# Antibody variants against a Rhodomicrobium Rap1a domain protein

Target, the Rap1a immunity protein domain-containing protein from Rhodomicrobium: MSRAVRRWIAAVLAIFWLAMTGAVQADDGYTAADMLADCKPILRLAKPGSNPDELELEDTFATGNCWGAFLTVQQLLITRLETDRDPLLQVCVPEGVSLLHLIQIFDRFARLNPARQTEPFTTVAMAALRSGFPCSGK

Starting antibody Fv: VH: QITLKESGPTLVKPTQTLTLTCTFSGFSLSSSIVGGSWIRQPPGKALEWLALIDSDDDEYNNPSLKSRLTVTKDTSKNQVVLTMTNMDPVDTATYYCARNWFYAPIDYWGQGTLVTVSS VL: DIQMTQSPSSLSTSVGDRVTITCRASQGPVDELAWYQQKPGKAPKLLIYEADELLSGVASRFSGSGSGTDFTFTISSLQPEDVATYFCQQFLDYRATFGQGTKLEIK

Modelled complex:
Amino acid sequence: MSRAVRRWIAAVLAIFWLAMTGAVQADDGYTAADMLADCKPILRLAKPGSNPDELELEDTFATGNCWGAFLTVQQLLITRLETDRDPLLQVCVPEGVSLLHLIQIFDRFARLNPARQTEPFTTVAMAALRSGFPCSGK
Amino acid sequence: QITLKESGPTLVKPTQTLTLTCTFSGFSLSSSIVGGSWIRQPPGKALEWLALIDSDDDEYNNPSLKSRLTVTKDTSKNQVVLTMTNMDPVDTATYYCARNWFYAPIDYWGQGTLVTVSS
Amino acid sequence: DIQMTQSPSSLSTSVGDRVTITCRASQGPVDELAWYQQKPGKAPKLLIYEADELLSGVASRFSGSGSGTDFTFTISSLQPEDVATYFCQQFLDYRATFGQGTKLEIK
């Protein structure tokens, strides 16, 4: 067996092991704290004294990740998959709610609940949004 | 340049209803991140929070005054309106309108309007 | 329902001195704590929000601290232009209450 074939086999096996370990660690990876860090540039611009009509977002990976995550959340909040007409995620947002509003509800909830910042982002985001926009209807 | 301006009567008689209008300039009240609030201050006394109308048109009132207060928002005119019923001389105060960032800090205040309640 | 107890009600001190004002909420933890400055005949002006965040353009001699129900406002070195009445304000459950105010004067 040539040296080149052995090196190729070793490289393929190393890539396979990295993919296996990466998949296992993905379940631990993305927390509310991680999303707070990605949203921080947006939250730094959108603070008291600001003009909400004049906010300009930076074109960075962090800003894109934060904005994209909450865009997806916003779309899921209004989605109806069944004829029962309940919101898919049991959150009742007002018509026209902005992504900035959703991000700020998440930020406030996570800062008021620091012990929860190590939980998965989606768990904390849903708790925050249900707290801020409960479905009234008793 | 963000500015807030209170308008309305400066003199009302006891039992009358006070209506004050706040006109916002430099940003739109249709923004989903800001709210409008009303605060009053009797001459030489502490500030008293009256009410908030948030970006979702939900109204929150001072519990000690709740039956007397109504706050509405007209985004087409960029205005917030306070209505306060059954005015009494103890209600004599400077009335401020204000902008809330989100729910909480009041980042812009109007100049205030003194409302006197007397016969 | 939430009362804010602000202390002291008045304070007279010298230029350059450290000034400390406290506020305590009757219930908590509060959702927000802000500090305002009001000069005679003027509307209040926001200085500090989220207990310790300085509003842009406010002098660095102003600071805030605290959490839950107990909060402190500090002027590290009093200046003549700081003569004013200072108010704390809390938010909890979408309702606000102001402290009674602290009138600050120079000896």

Numbering runs sequentially along each chain. In the starting complex, heavy-chain CDR-H1 and CDR-H3 hold the target loop from A46 to D53. Heavy-chain F102 rests on a target helix at H101, Q104 and I105, while light-chain acidic residues pair with target R108 and R111. All structures and effects on binding here are computed, not measured.

## 1. Heavy-chain F102Y and Y103L, light-chain L55F

Heavy-chain F102 lies against target H101, Q104 and I105, and heavy-chain Y103 grazes target H101 and R108. Light-chain L55 contacts target P48. With these mutations in place, the binder is predicted to underperform the starting design, which remains the incumbent. The mutant cannot be placed reliably, so contacts cannot show which mutation is responsible.

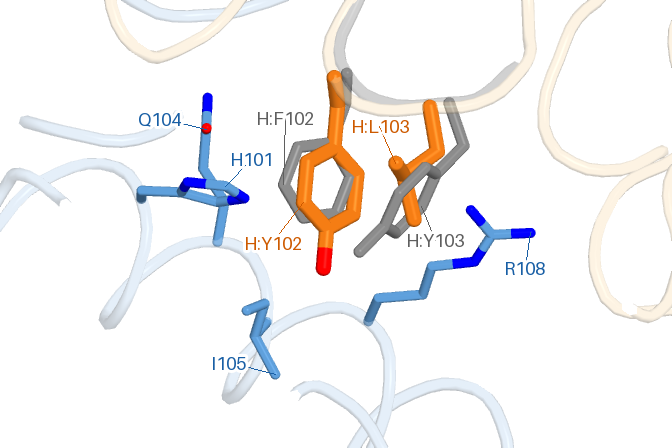
Heavy-chain F102Y and Y103L, with old side chains in gray, new ones in orange, and target H101, Q104, I105 and R108 in blue. In every panel, a dashed line is a polar contact in that particular model; a bond that most other predictions lack is treated as absent in the text.

## 2. Heavy-chain R99L and F102S, light-chain Y94I

Heavy-chain R99 hydrogen-bonds to the target S50 backbone, heavy-chain F102 covers the helix, and light-chain Y94 has no consistent partner. Modelled binding drops sharply, and no dependable pose emerges. Leucine lacks arginine's side-chain hydrogen-bond donors and serine lacks a ring, so either CDR-H3 mutation could matter.

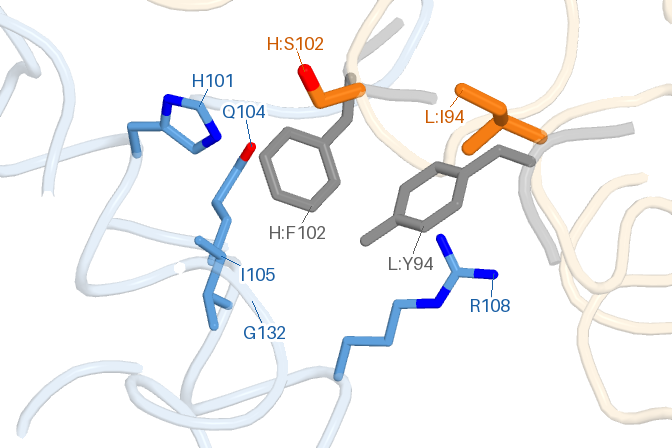
Heavy-chain F102S and light-chain Y94I, overlaid on the earlier pose, with target H101, Q104, I105, R108 and G132.

## 3. Heavy-chain D56N and E59K

In CDR-H2, D56 only brushes target P94, H101 and F133, while E59 makes no lasting contact. The pair is predicted to make the antibody bind better, and this mutant becomes the incumbent. Heavy-chain N56 skims target G96, K59 stays unengaged, and heavy-chain W101 gains a hydrogen bond to target Q104. Less negative charge near target E95 may help, though the two mutations are not separated.

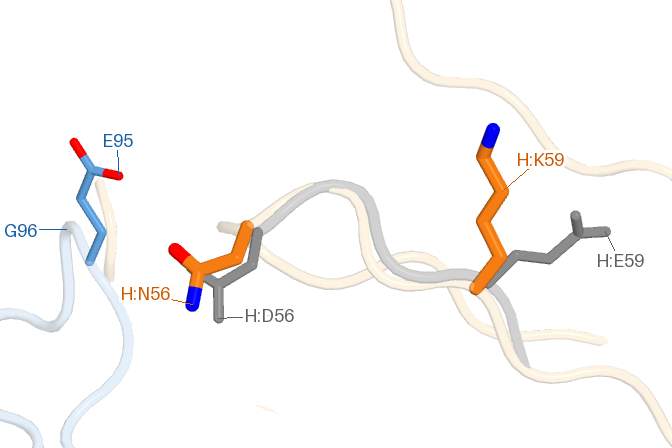
Heavy-chain D56N and E59K with target E95 and G96, the old binder overlaid on the new pose.

## 4. Light-chain F91Y

F91, in CDR-L3, has no persistent contact with the target. With F91Y in place, the binder is expected to underperform the incumbent. The tyrosine finds no partner either, but the pose shifts. Light-chain D31 and E32 gain salt bridges to target R111, while heavy-chain W101 and Y108 lose their hydrogen bonds to target Q104 and G49. The added hydroxyl may disturb packing within the antibody.

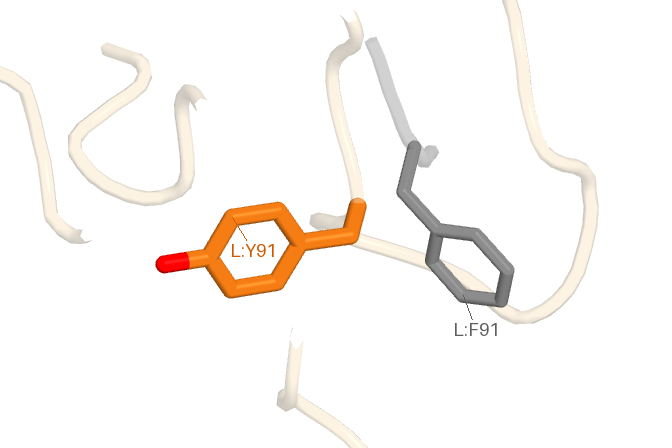
Light-chain F91Y, with the old binder overlaid on the new pose and no target residue close enough to draw.

## 5. Heavy-chain N56Q and P105L

Heavy-chain N56 lightly touches target G96, and P105 of CDR-H3 sits against target P48. Computed binding falls steeply. Heavy-chain Q56 meets target V97 and H101 and hydrogen-bonds to the V97 backbone, while the leucine still reaches P48. However, heavy-chain W101 loses its bond to target Q104, and heavy-chain F102 leaves target H101. The larger side chains may make their contacts at the expense of CDR-H3's fit.

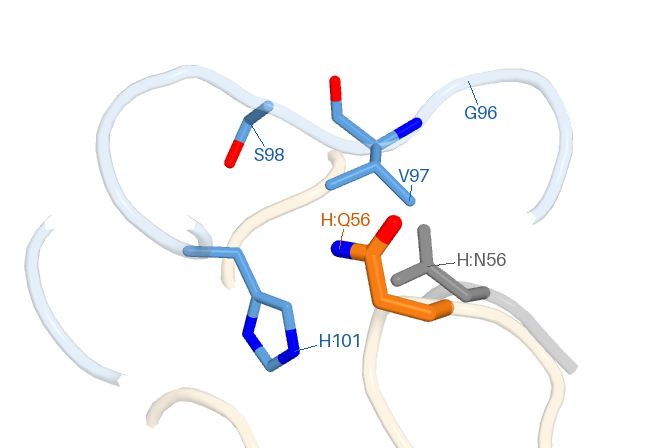
Heavy-chain N56Q with target G96, V97, S98 and H101, the old binder overlaid on the new pose.

## 6. Heavy-chain S28H and S32R, light-chain E53D

In CDR-H1, S28 makes a backbone hydrogen bond to target D53, and S32 grazes target G96 and S98. Light-chain E53 forms a salt bridge with target R111. With these mutations, the binder outperforms the incumbent in the prediction, and all three carry forward.

Heavy-chain H28 keeps the backbone bond and adds side-chain hydrogen bonding and packing with target D53. Heavy-chain R32 lies against target G96 and bonds to its backbone, while light-chain D53 scarcely reaches R111. Heavy-chain N56 now engages target V97 and H101, although heavy-chain W101 loses its bond to target Q104. The added heavy-chain contacts plausibly outweigh the losses.

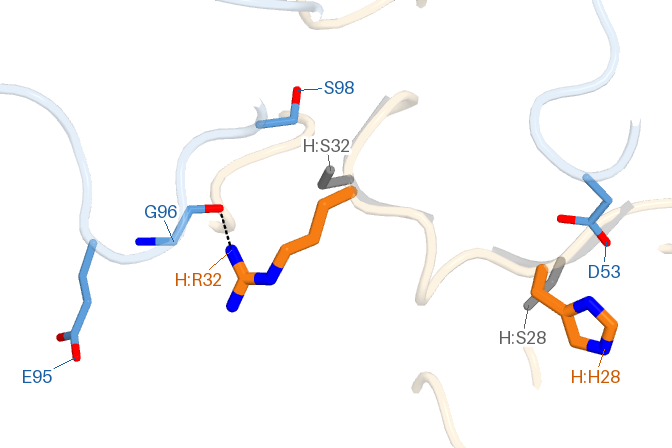
Heavy-chain S32R and S28H with target D53, E95, G96 and S98.

## 7. Heavy-chain R32S, light-chain D31E and Y49F

Heavy-chain R32 holds target G96, light-chain D31 makes a backbone hydrogen bond to target R108, and light-chain framework Y49 contacts target P48. The mutations make predicted binding worse. Both new light-chain residues preserve those contacts, but the serine only brushes target G96 and S98, and light-chain E50 loses its salt bridge and packing with R108. Either loss could contribute.

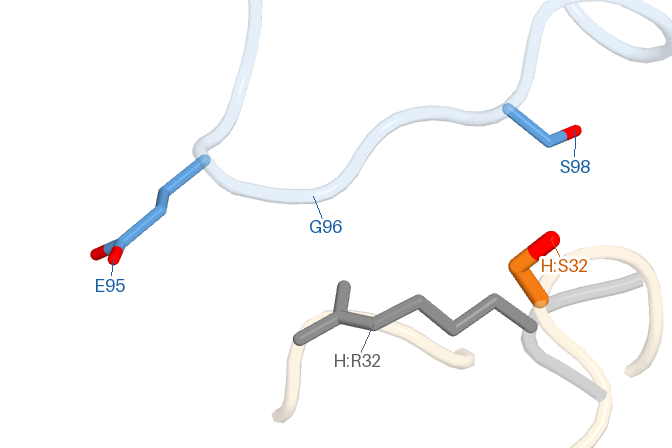
Heavy-chain R32S with target E95, G96 and S98.

## 8. Light-chain D31I

D31, in CDR-L1, has a backbone hydrogen bond to target R108. With isoleucine there, the binder is predicted to trail the incumbent. That bond gives way to contact with target L112, and heavy-chain W101 gains a bond to the target A46 backbone. Nonpolar packing seems a poor trade for an acidic residue beside this arginine-bearing helix.

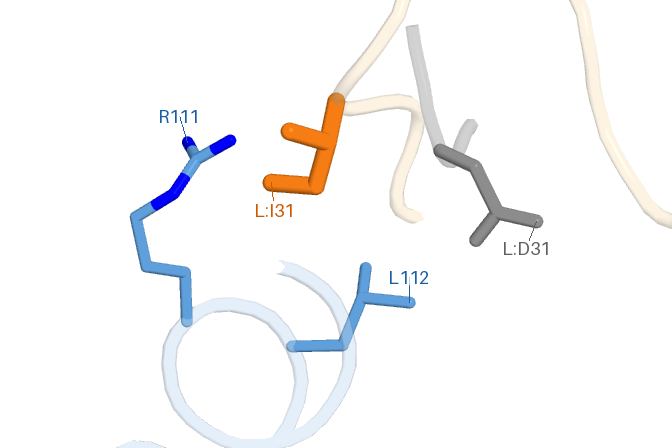
Light-chain D31I with target R111 and L112, the old binder overlaid on the new pose.

## 9. Heavy-chain Y103R

Y103, in CDR-H3, rests against target H101. Modelled binding rises, and Y103R joins the incumbent. The arginine hydrogen-bonds to the target G132 backbone, while heavy-chain R32 loses its packing on target G96 but keeps its bond. A long, flexible donor probably suits this position because it can reach a carbonyl in the target's C-terminal loop.

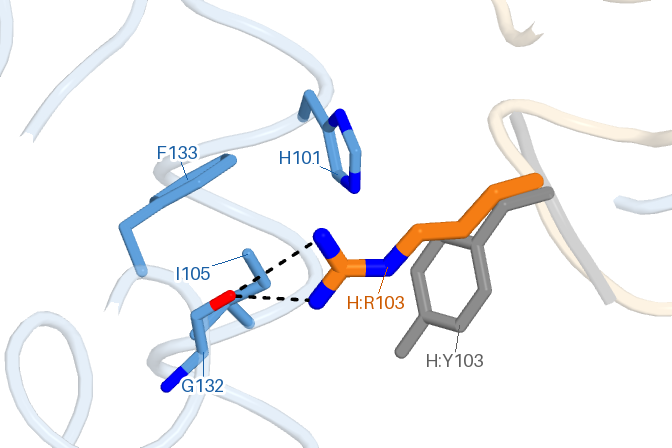
Heavy-chain Y103R with target H101, I105, G132 and F133.

## 10. Heavy-chain R32S, N56Q and R103Y

The two arginines bond to the target backbone at G96 and G132. Heavy-chain N56 contacts target P94 and V97 and hydrogen-bonds to target H101. These mutations are predicted to make the antibody bind far worse. The serine makes a backbone bond to target S98, the glutamine retains only V97, and the tyrosine returns to H101. Light-chain D53 also loses a salt bridge that it makes to target R111 in the incumbent. Giving up these polar contacts together likely explains the large drop.

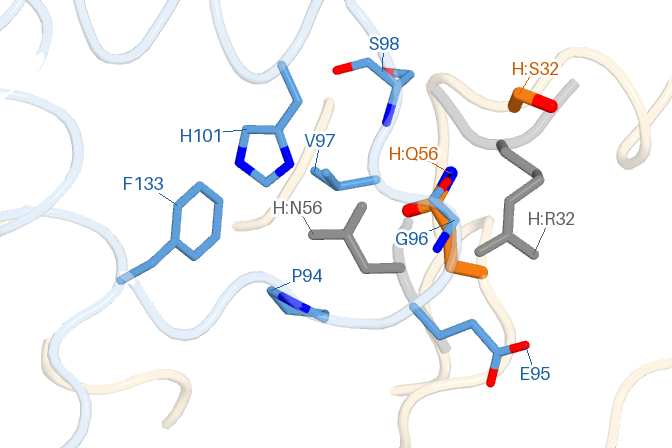
Heavy-chain N56Q and R32S with target P94 through S98, H101 and F133.

## 11. Heavy-chain F27G and D107L

F27 of CDR-H1 lies on target P52. D107 of CDR-H3 contacts target P48 and G49 and hydrogen-bonds to the G49 backbone. Computed binding drops heavily, leaving the pose uncertain. Removing both a ring and a polar group probably undermines the hold on this loop.

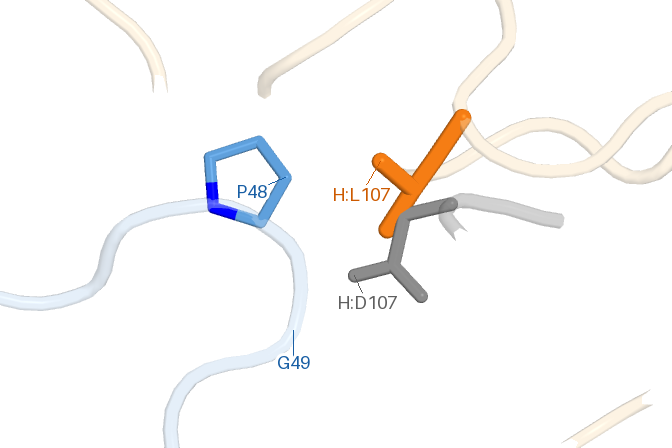
Heavy-chain D107L with target P48 and G49.

## 12. Heavy-chain F27P, F102Y and Y108W

Heavy-chain F27 meets target P52, heavy-chain F102 covers target L100, H101 and Q104, and heavy-chain Y108 bonds to the target G49 backbone. With these mutations in place, the binder is predicted to fall far short of the incumbent. No trustworthy pose explains why. Proline may distort CDR-H1, or the larger aromatics may crowd the interface.

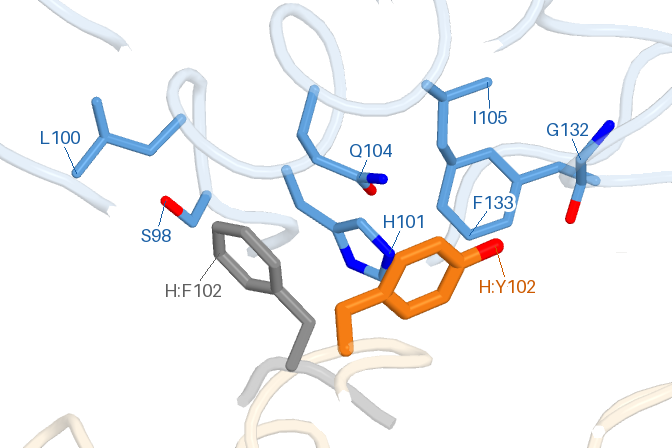
Heavy-chain F102Y, overlaid on the earlier pose, with target residues including L100, H101, Q104 and I105.

## 13. Heavy-chain Y108G, light-chain E32R and L55I

Heavy-chain Y108 packs against and bonds to target G49, light-chain E32 skims target R108, and light-chain L55 contacts target P48. Modelled binding declines sharply. The isoleucine keeps P48, but the glycine disengages and the arginine only grazes target H101. Light-chain D53 and Y94 lose their links to target R111 and G132, respectively. Both the missing tyrosine and positive charge near the basic helix are plausible causes.

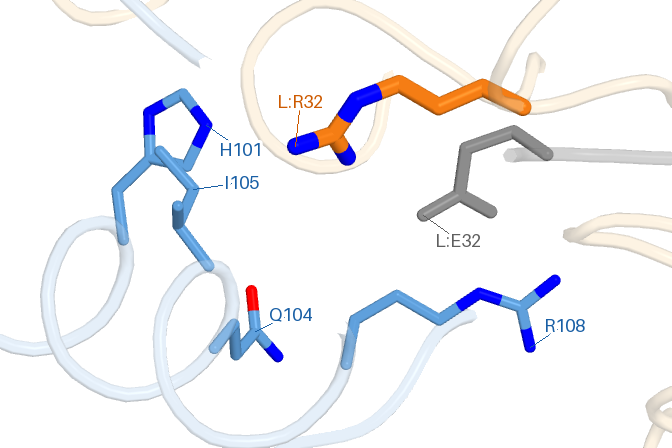
Light-chain E32R with target H101, Q104, I105 and R108.

## 14. Heavy-chain N56Q

Heavy-chain N56 fits against target P94 and V97 and bonds to target H101. On its own, N56Q makes predicted binding worse. The glutamine merely brushes target E95 through S98, and light-chain Y94 loses its bond to target G132. Since the amide is unchanged, the extra methylene is the likely problem, consistent with both other mutants containing N56Q.

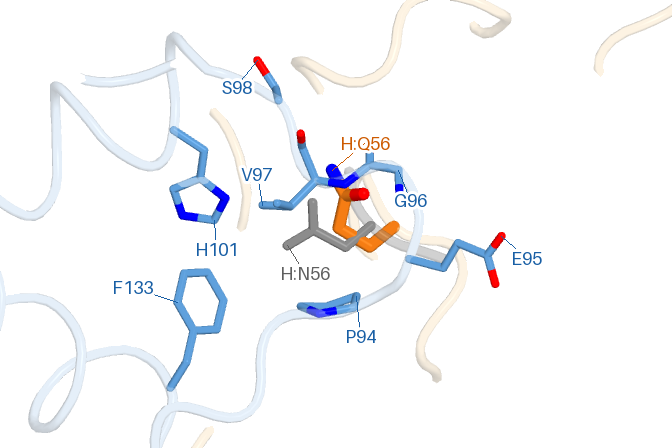
Heavy-chain N56Q with target P94 through S98, H101 and F133.

## 15. Light-chain F91Y

Light-chain F91 still has no stable target contact. With F91Y in this background, the binder is predicted to underperform the incumbent by a wide margin. The tyrosine remains unengaged and the pose shifts again. Heavy-chain W101 gains target L55, but heavy-chain N56, F102 and R103 lose target P94, H101 and G132, respectively. The repeated shift suggests that F91 helps position the binding loops.

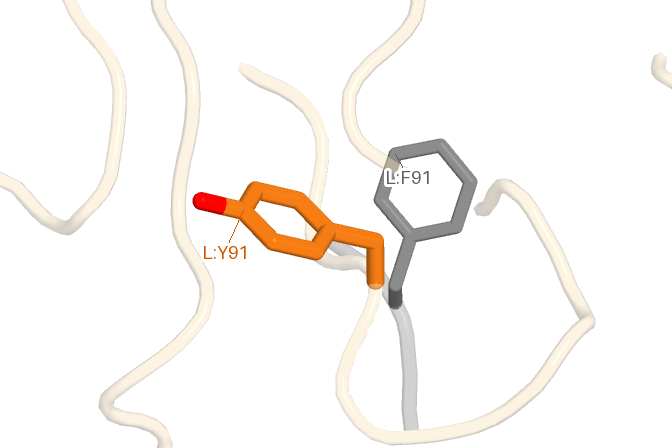
Light-chain F91Y, with the old binder overlaid on the new pose and no target residue near enough to show.

## The best design

The best design is mutant 9, carrying heavy-chain S28H, S32R, D56N, E59K and Y103R with light-chain E53D. It is predicted to bind far better than the start, with moderate confidence in its interface.

Its sequence: VH: QITLKESGPTLVKPTQTLTLTCTFSGFHLSSRIVGGSWIRQPPGKALEWLALIDSNDDKYNNPSLKSRLTVTKDTSKNQVVLTMTNMDPVDTATYYCARNWFRAPIDYWGQGTLVTVSS VL: DIQMTQSPSSLSTSVGDRVTITCRASQGPVDELAWYQQKPGKAPKLLIYEADDLLSGVASRFSGSGSGTDFTFTISSLQPEDVATYFCQQFLDYRATFGQGTKLEIK

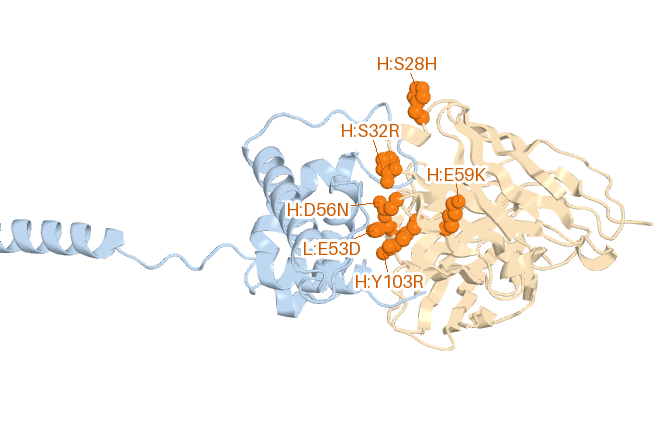
The final complex, with the target pale blue, the binder pale orange and side chains that differ from the start as orange spheres.

## What this target wants

Around the target's P48 to D53 loop, the predictions favor close packing supported by hydrogen bonds. Heavy-chain F27, I33, W101 and P105 and light-chain Y49 and L55 supply rings and nonpolar surface, while heavy-chain H28, R99, D107 and Y108 supply polar partners.

Near target H101, they favor phenylalanine at heavy-chain 102 and a short amide at heavy-chain 56. Arginines at heavy-chain 32 and 103 reach the target backbone at G96 and G132, although only the latter is tested alone. Facing target R108 and R111, they favor acidic residues at light-chain 31, 50 and 53.

The clearest mutations to avoid are heavy-chain N56Q and light-chain D31I and F91Y, each of which lowers predicted binding by itself. Replacing heavy-chain F27, F102 or Y108 also looks unfavorable, but that evidence comes only from combined mutations. In these predictions, a new contact is no guarantee of improvement when established ones are lost alongside it.